Redesigning a minibinder against HolC

The target is the HolC gene product of Gammaproteobacteria.

Target sequence: MTQSDFYLLKEQTIEDQWLFACRLVDQLVTKEGRQVLVQLDDRQQAAAFDDLLWTYRADSFVPHALLDAQDAPIDCQVSIGWLDDPGHQHDVLINLSQVLPNFFSRFQRLCEVVVQHDQVLEYTRNHFRFLKDRGYPLQHRDMPLQHLDKRAR

Starting binder sequence: MTKEEYVEAMKEVVKEAKENGVTEETKKKADDLLFDFRGIKGAREDDPEINEEFQAAYNEYESL

The two are predicted to dock like this:
């Protein structure tokens, strides 16, 4: 059954949410050897996140590709998507979408990143209630920014 | 809302559930209070006594 983790940040912006997600991807890949799908609302946001993941730290080399990239390696370890189709991914889902994807239950872990931004709070609260009401395992992770390395400059 | 106001709100949900039973409405209220307390107020304010008081009220709700 999918393990649900809600990362609770003191930060207040969507930019901070995305930067934390980038660091989480790096940690999941480099420290845990996991496969990761990052889910966004639409293709434009997915492309913006893809660019951020390449640029947020000069010393990070996490191979990743948009889910629909024609020249991406088959079975790329990190995918960035926006569709109601996870492609080849089935291990860790980092959800940055306002909608909890219908395929979330196919994953071992679901990660939600909560910042003190009204829109993010609203949709993550809705996802929390949905998961809790259906009996999915839930864990709140209180992750102040100081528990992670500084963001790349 | 202050952390104290969250604690009192959670205690009121417990009282409602004791008197009228656990319903979908009380579940939603309790879950929203837990999320908001942990996600907004708890993460931004370190007050272990208030955090323990809220958790105790929520645990009482879950035991019903």
């Amino acid at each position: 059954m999918t393990q649900s983790d809600f990362y609770l940040l003191k930060e207040q912006t969507i930019e901070d949410q995305w930067l934390f997600a980038c660091r989480l991807v790096d940690q999941l890949v480099t420290k845990e050897g996991r496969q990761v799908l990052v889910q966004l609302d639409d293709r434009q946001q997915a492309a913006a996140f893809d660019d951020l993941l390449w640029t947020y730290r000069a010393d990070s080399f996490v191979p990743h590709a948009l889910l629909d990239a024609q020249d991406a390696p088959i079975d790329c370890q990190v995918s960035i998507g926006w569709l109601d189709d996870p492609g080849h991914q089935h291990d860790v889902l980092i959800n940055l979408s306002q909608v909890l994807p219908n395929f979330f239950s196919r994953f071992q872990r679901l990660c939600e990143v909560v910042v003190q931004h009204d829109q993010v709070l609203e949709y993550t609260r809705n996802h929390f209630r949905f998961l809790k009401d259906r009996g999915y395992p839930l864990q709140h992770r209180d992750m102040p920014l100081q528990h992670l390395d500084k963001r790349a400059r | 809302m202050t952390k104290e106001e969250y604690v009192e709100a959670m205690k009121e949900v417990v009282k409602e559930a004791k008197e009228n039973g656990v319903t979908e409405e009380t579940k939603k209220k309790a879950d929203d209070l837990l999320f908001d307390f942990r996600g907004i107020k708890g993460a931004r304010e370190d007050d272990p006594e208030i955090n323990e008081e809220f958790q105790a009220a929520y645990n009482e709700y879950e035991s019903l």

Every structure and effect described here comes from computational prediction rather than measurement.

1. The first candidate combines Leu34→Asn and Phe35→Met in the binder's second helix. Leu34 rests on the target's Phe128, while Phe35 nestles among the target's Phe6, Val114, Thr124, Arg125 and Phe128. With both changes in place, the binder is predicted to underperform the starting design, which is retained. No reliable bound arrangement emerges. Losing hydrophobic packing is a plausible cause, though either change could be responsible.

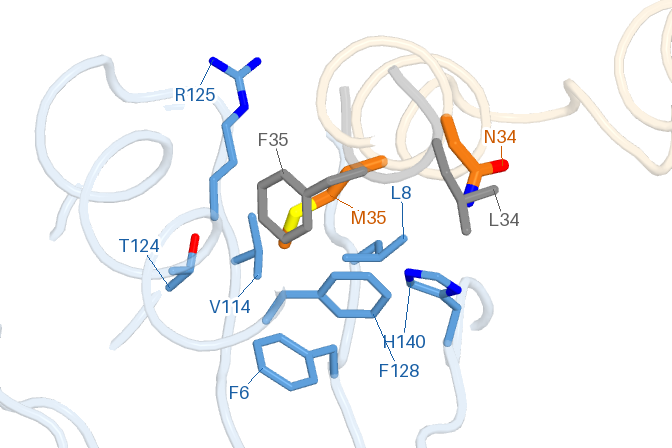
Leu34→Asn and Phe35→Met near target Phe6, Val114 and Phe128, with old side chains gray, new ones orange and target residues blue. Each close-up shows one of several predicted models, with close polar atoms joined by dashes; some don't hold up in repeat predictions, and the text doesn't count them.

2. Gly42→Ile adds a branched side chain late in the second helix, where glycine has no lasting contact with the target. For predicted binding, the change is beneficial, and it is carried forward. Ile42 lies against the target's Leu8 and Asp142, probably extending the buried surface.

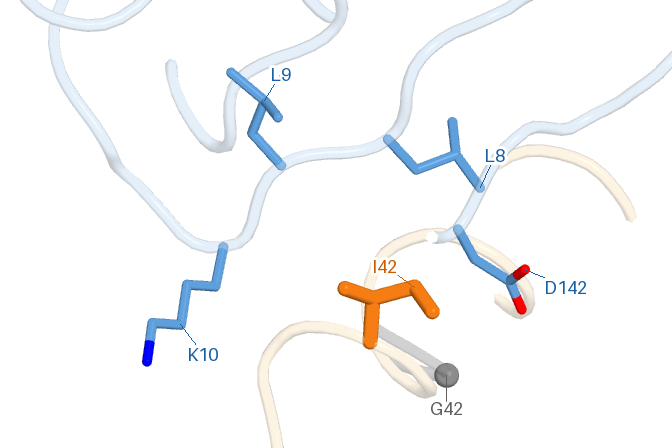
Gly42→Ile beside target Leu8, Leu9, Lys10 and Asp142.

3. This candidate pairs Asp32→Gly with Phe35→Tyr. The binder's Asp32 touches target Arg125 and Arg129, forming a salt bridge with the latter, and Phe35 occupies the pocket around target Phe6 and Phe128. Probably, the pair leaves the binder holding the target far less tightly, so it is dropped. The binder's placement becomes uncertain. Glycine removes a charge and tends to loosen helices, while tyrosine brings a hydroxyl into a largely nonpolar site; both may contribute.

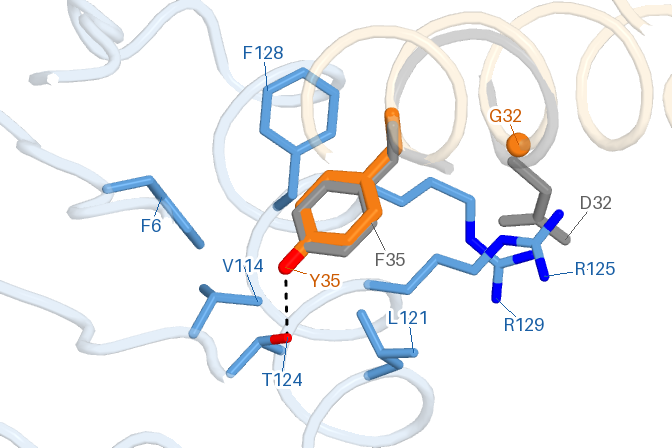
Asp32→Gly and Phe35→Tyr with target Phe6, Arg125, Phe128 and Arg129.

4. Arg38→Tyr replaces a second-helix residue that leans on the target's His140 and hydrogen bonds to it. Modelling the change suggests much poorer binding than in the best design so far, and arginine stays. No dependable contacts can be assigned, but a rigid ring may be unable to follow the path of arginine's long, flexible, charged side chain.

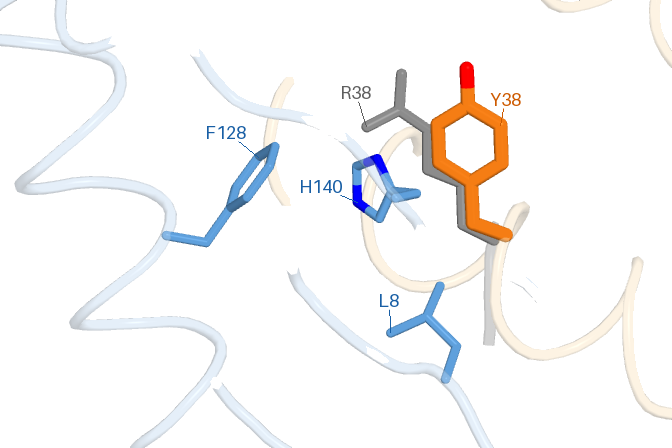
Arg38→Tyr near target Leu8, Phe128 and His140.

5. Gly39→Tyr in the second helix comes with Glu62→Phe in the third. Gly39 only grazes the target's Leu8 and Gln116, and Glu62 has marginal contact with its Lys132. The combination is predicted to be highly unfavorable for binding and is discarded. With no settled complex to inspect, the cause is unclear: tyrosine might crowd the target, or removing an acid near a target lysine might be costly.

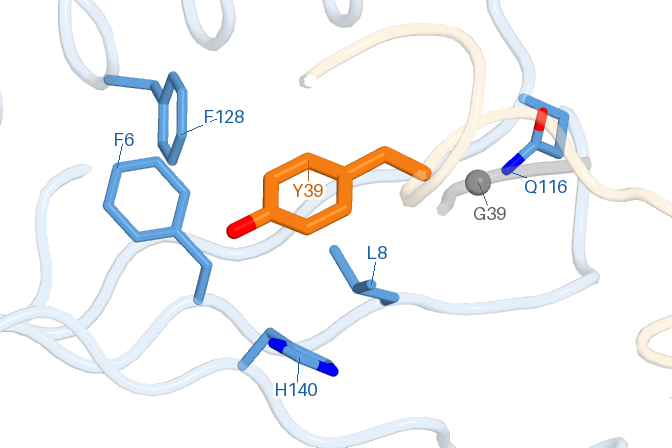
Gly39→Tyr among target Phe6, Leu8, Gln116 and His140.

6. Lys11→Ile in the first helix accompanies Gly39→Ala. Lys11 makes no consistent target contact, and Gly39 just brushes the target's Leu8 and Gln116. With these changes in place, the modelled binder appears to outbind the best design so far, and both are kept. Ala39 forms a backbone hydrogen bond to target Gln116, while Ile11 still has no regular partner on the target. Alanine may steady the helix while adding little bulk, although the two effects cannot be separated.

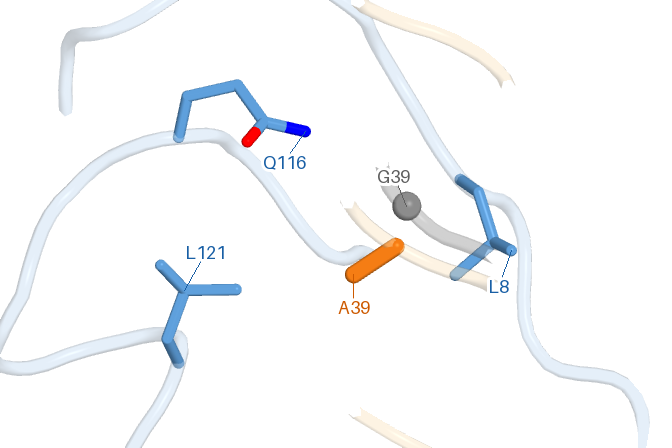
Gly39→Ala near target Leu8, Gln116 and Leu121.

7. Phe35→Ser removes the binder ring that contacts the target's Phe6, Val114, Thr124, Arg125 and Phe128. For computed binding, this is very harmful, and phenylalanine remains. The binder no longer finds a well-defined position, probably because a small polar side chain leaves the hydrophobic pocket unfilled.

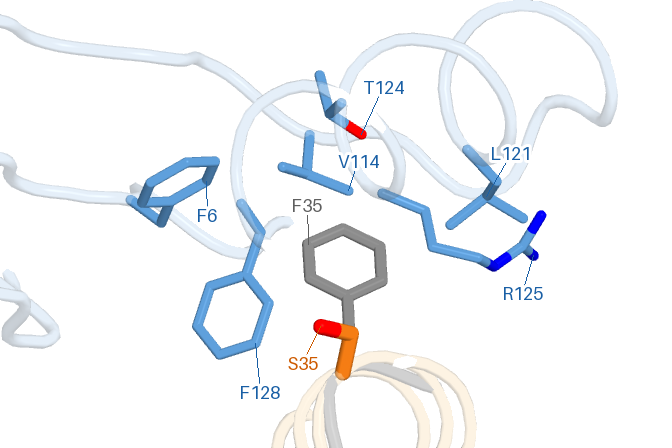
Phe35→Ser laid onto the earlier design's pose, with target Phe6, Val114, Thr124 and Phe128.

8. Phe35→Ile puts an aliphatic side chain in place of the same ring, beside target Phe6 and Phe128. The change is expected to leave the binder attached far less tightly, and it is rejected. Again the bound geometry is unresolved. Hydrophobicity alone seems insufficient, since isoleucine lacks the reach and flat face that suit aromatic neighbors.

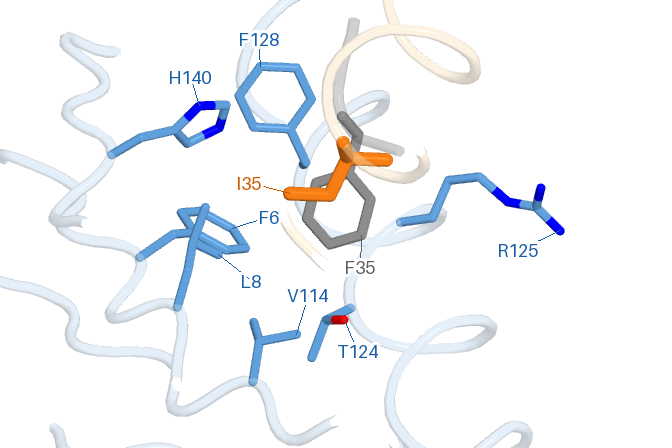
Phe35→Ile amid target Phe6, Val114, Thr124 and Phe128.

9. Asp31→Glu and Ala39→Asp both alter the second helix. Asp31 forms a salt bridge with target Lys132, and Ala39 has its backbone hydrogen bond to target Gln116. Evaluating the pair predicts much poorer binding, so neither is adopted. The complex is too uncertain to show why. A longer acid could misalign the salt bridge, or aspartate could be too large or polar for binder position 39.

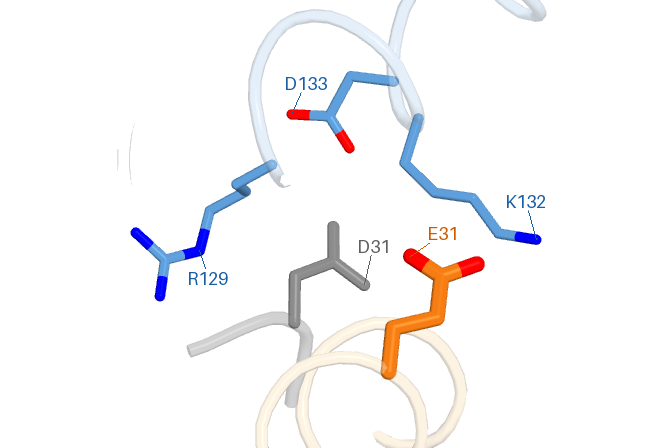
Asp31→Glu beside target Arg129, Lys132 and Asp133.

10. Ala39→Glu alone changes the binder residue that shares a backbone hydrogen bond with target Gln116. It is strongly unfavorable for predicted binding, and alanine is retained. No trustworthy placement results. Taken with the tyrosine and aspartate candidates, this suggests that the helix passes too close to the target here to accept much more than a methyl group.

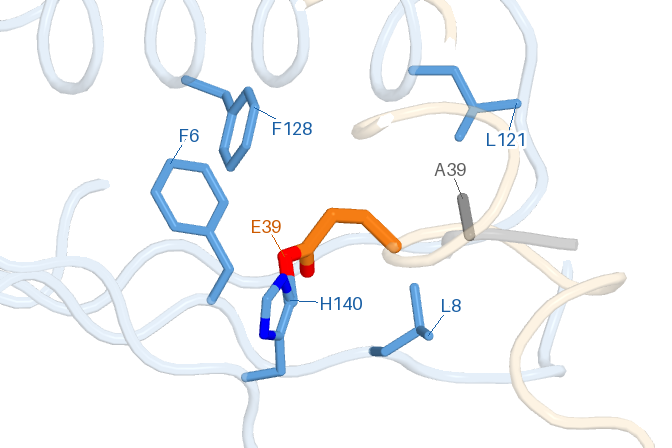
Ala39→Glu near target Phe6, Leu8 and Leu121.

11. Phe35→Tyr, now by itself, adds a hydroxyl to the ring seated among target Phe6, Val114, Thr124, Arg125 and Phe128. With tyrosine in place, the binder is predicted to fall short of the best design so far, and the change is dropped. Tyr35 keeps most of these neighbors and hydrogen bonds to target Thr124 but loses Val114, while the binder's Ile42 reaches target Lys10. The new bond apparently does not repay the disturbed nonpolar fit.

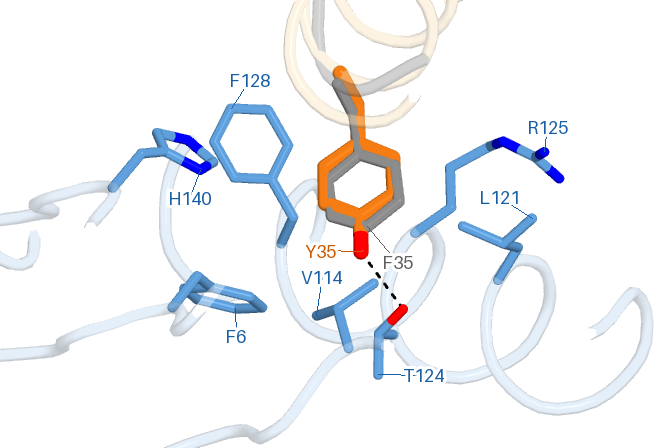
Phe35→Tyr with target Phe6, Val114, Thr124 and Phe128.

12. Leu34→Tyr is combined with Ala43→Val at the end of the second helix. Leu34 touches the target's Phe128, and Ala43 its Lys10 and Gln116. For modelled binding, the pair is beneficial, and both changes go forward. Tyr34 spans target Phe128 and His140, and Val43 keeps alanine's partners. The binder's Arg38 gains contact with target Leu8 and a salt bridge to Asp142, and binder Asp32 settles against target Arg129. Fuller packing probably helps, but neither change can be credited alone.

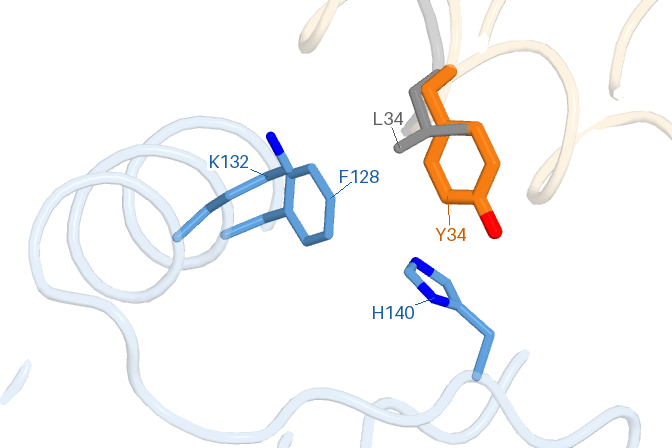
Leu34→Tyr beside target Phe128, Lys132 and His140.

13. This candidate carries Arg38→Lys and Val43→Ser. Arg38 lies along the target's Leu8 and His140 and pairs with its Asp142, while Val43 meets its Lys10 and Gln116. The changes probably leave the binder gripping less tightly, and they are set aside. Lys38 retains only target His140, Ser43 has no stable contact, and binder Asp32 loses its packing against target Arg129. Lysine's shorter reach, serine's smaller nonpolar surface or both may explain the result.

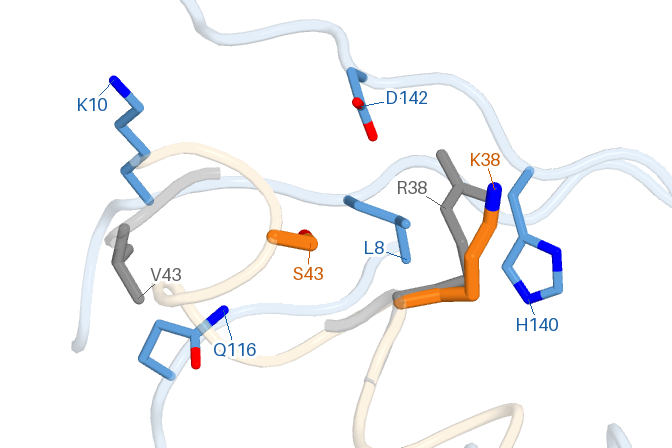
Arg38→Lys and Val43→Ser with target Leu8, Lys10, Gln116, His140 and Asp142.

14. Asp32→Trp replaces the binder acid that sits against target Arg125 and Arg129 and forms a salt bridge with the latter. Modelling suggests far poorer binding, so aspartate stays. Trp32 touches only target Arg125. Although binder Asp31 is no longer close to the like-charged target Asp133, that seems little compensation for losing an acid beside two arginines, a loss the earlier glycine candidate shares.

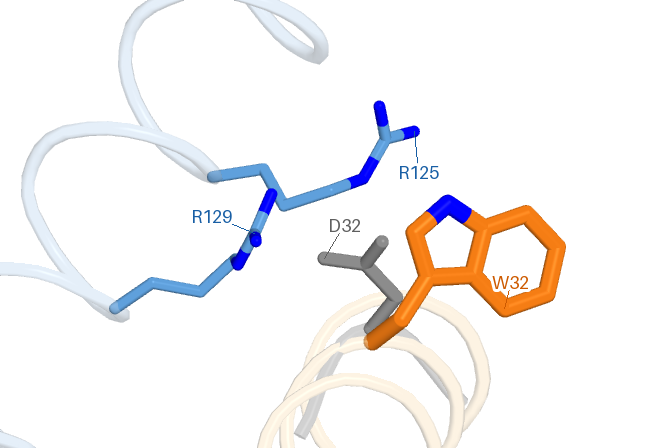
Asp32→Trp beside target Arg125 and Arg129.

15. Tyr58→Phe removes the hydroxyl from a third-helix residue that hydrogen bonds to target Lys132. The change is predicted to be favorable for binding and is kept. Phe58 hardly reaches that lysine, but binder Lys41 gains a salt bridge to target Asp142, and the close approach of binder Asp31 to target Asp133 disappears. The local contacts do not explain the gain; a subtle shift in how the binder sits might.

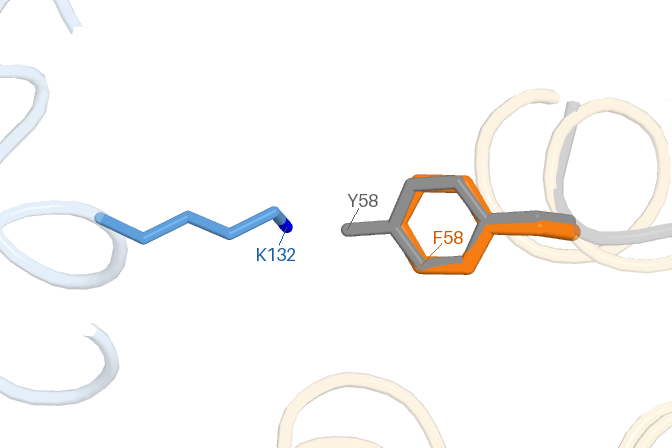
Tyr58→Phe near target Lys132.

16. Arg38→Ile exchanges the binder residue that contacts target Leu8 and His140 and pairs with Asp142. With isoleucine in place, the modelled binder appears to underperform the best design so far, which keeps its arginine. Ile38 still touches target Leu8 and His140, but the salt bridges from binder positions 38 and 41 to target Asp142 both vanish. Arginine's advantage over all three replacements probably lies in combining length, flexibility and charge.

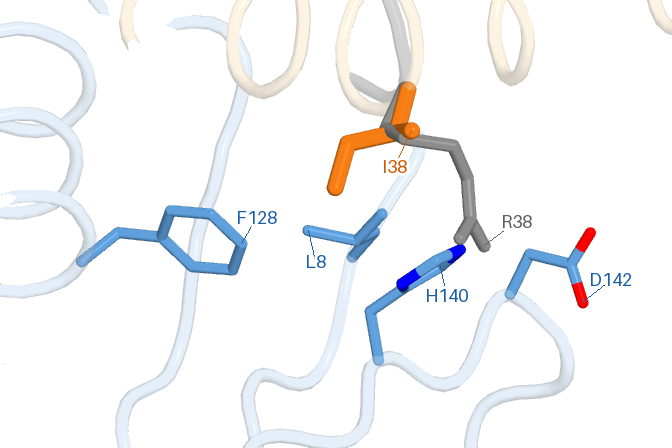
Arg38→Ile with target Leu8, Phe128, His140 and Asp142.

17. Lys27→Ala shortens a residue early in the second helix that forms a salt bridge with target Asp133. For predicted binding, the change is inconsequential, and it is not carried forward. Ala27 has no persistent contact, and binder Lys41 loses its bridge to target Asp142. The binder's Asp31 replaces its Glu24 as the acid close to target Asp133. These salt bridges may be worth little, as is common when water competes for the charges.

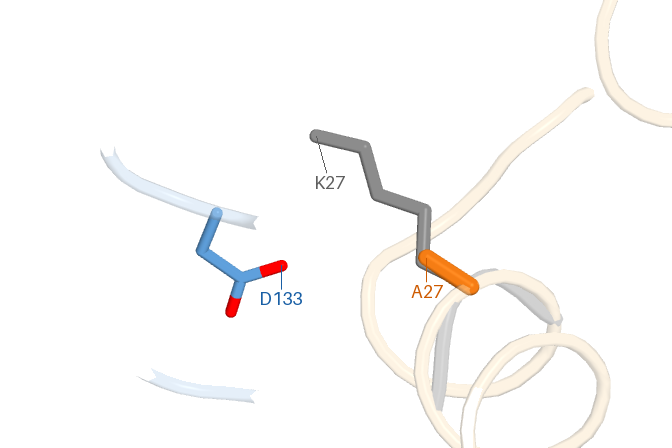
Lys27→Ala near target Asp133.

18. Lys28→Glu comes with Val43→Ala. The binder's Lys28 rests against target Arg129 despite their shared positive charge, and Val43 touches target Lys10 and Gln116. The pair is unfavorable for computed binding and is discarded. Both new residues keep the same neighbors, while binder Lys41 loses its salt bridge to target Asp142. The contacts leave the result largely unexplained, though alanine's smaller surface could outweigh any benefit of reversing the charge.

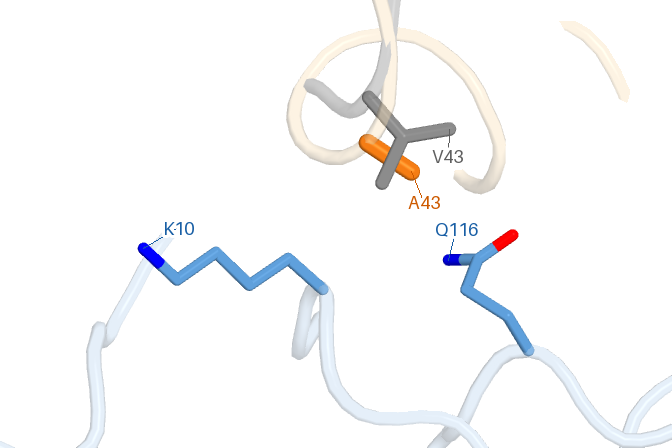
Val43→Ala beside target Lys10 and Gln116.

The best design overall is candidate 15, which carries Lys11→Ile, Leu34→Tyr, Gly39→Ala, Gly42→Ile, Ala43→Val and Tyr58→Phe. It is predicted to bind far better than the starting design, with a confidently modelled interface.

Final binder sequence: MTKEEYVEAMIEVVKEAKENGVTEETKKKADDLYFDFRAIKIVREDDPEINEEFQAAFNEYESL

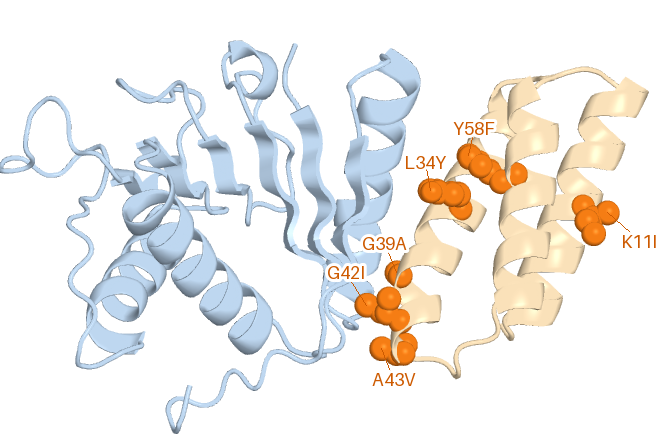
The final complex, with the target pale blue, the binder pale orange and side chains that differ from the start as orange spheres.

The predictions favor an interface carried by the binder's second helix and anchored by Phe35 in the pocket around target Phe6, Val114 and Phe128. They also favor an acid at binder position 32 facing target Arg125 and Arg129, arginine at 38 reaching target His140 and Asp142, and a small residue such as alanine at 39. Isoleucine at binder position 42 adds useful packing near target Leu8. The binder's Tyr34 and Val43 are favored as a pair, phenylalanine is preferred to tyrosine at 58, and Lys27 appears dispensable.

The same predictions argue against shrinking the binder's Phe35 or adding a hydroxyl to it, removing the acid at 32, replacing Arg38, or placing a large or acidic side chain at 39. On this target, a close fit and a few well-placed charges appear to matter more than simply adding hydrogen bonds or salt bridges.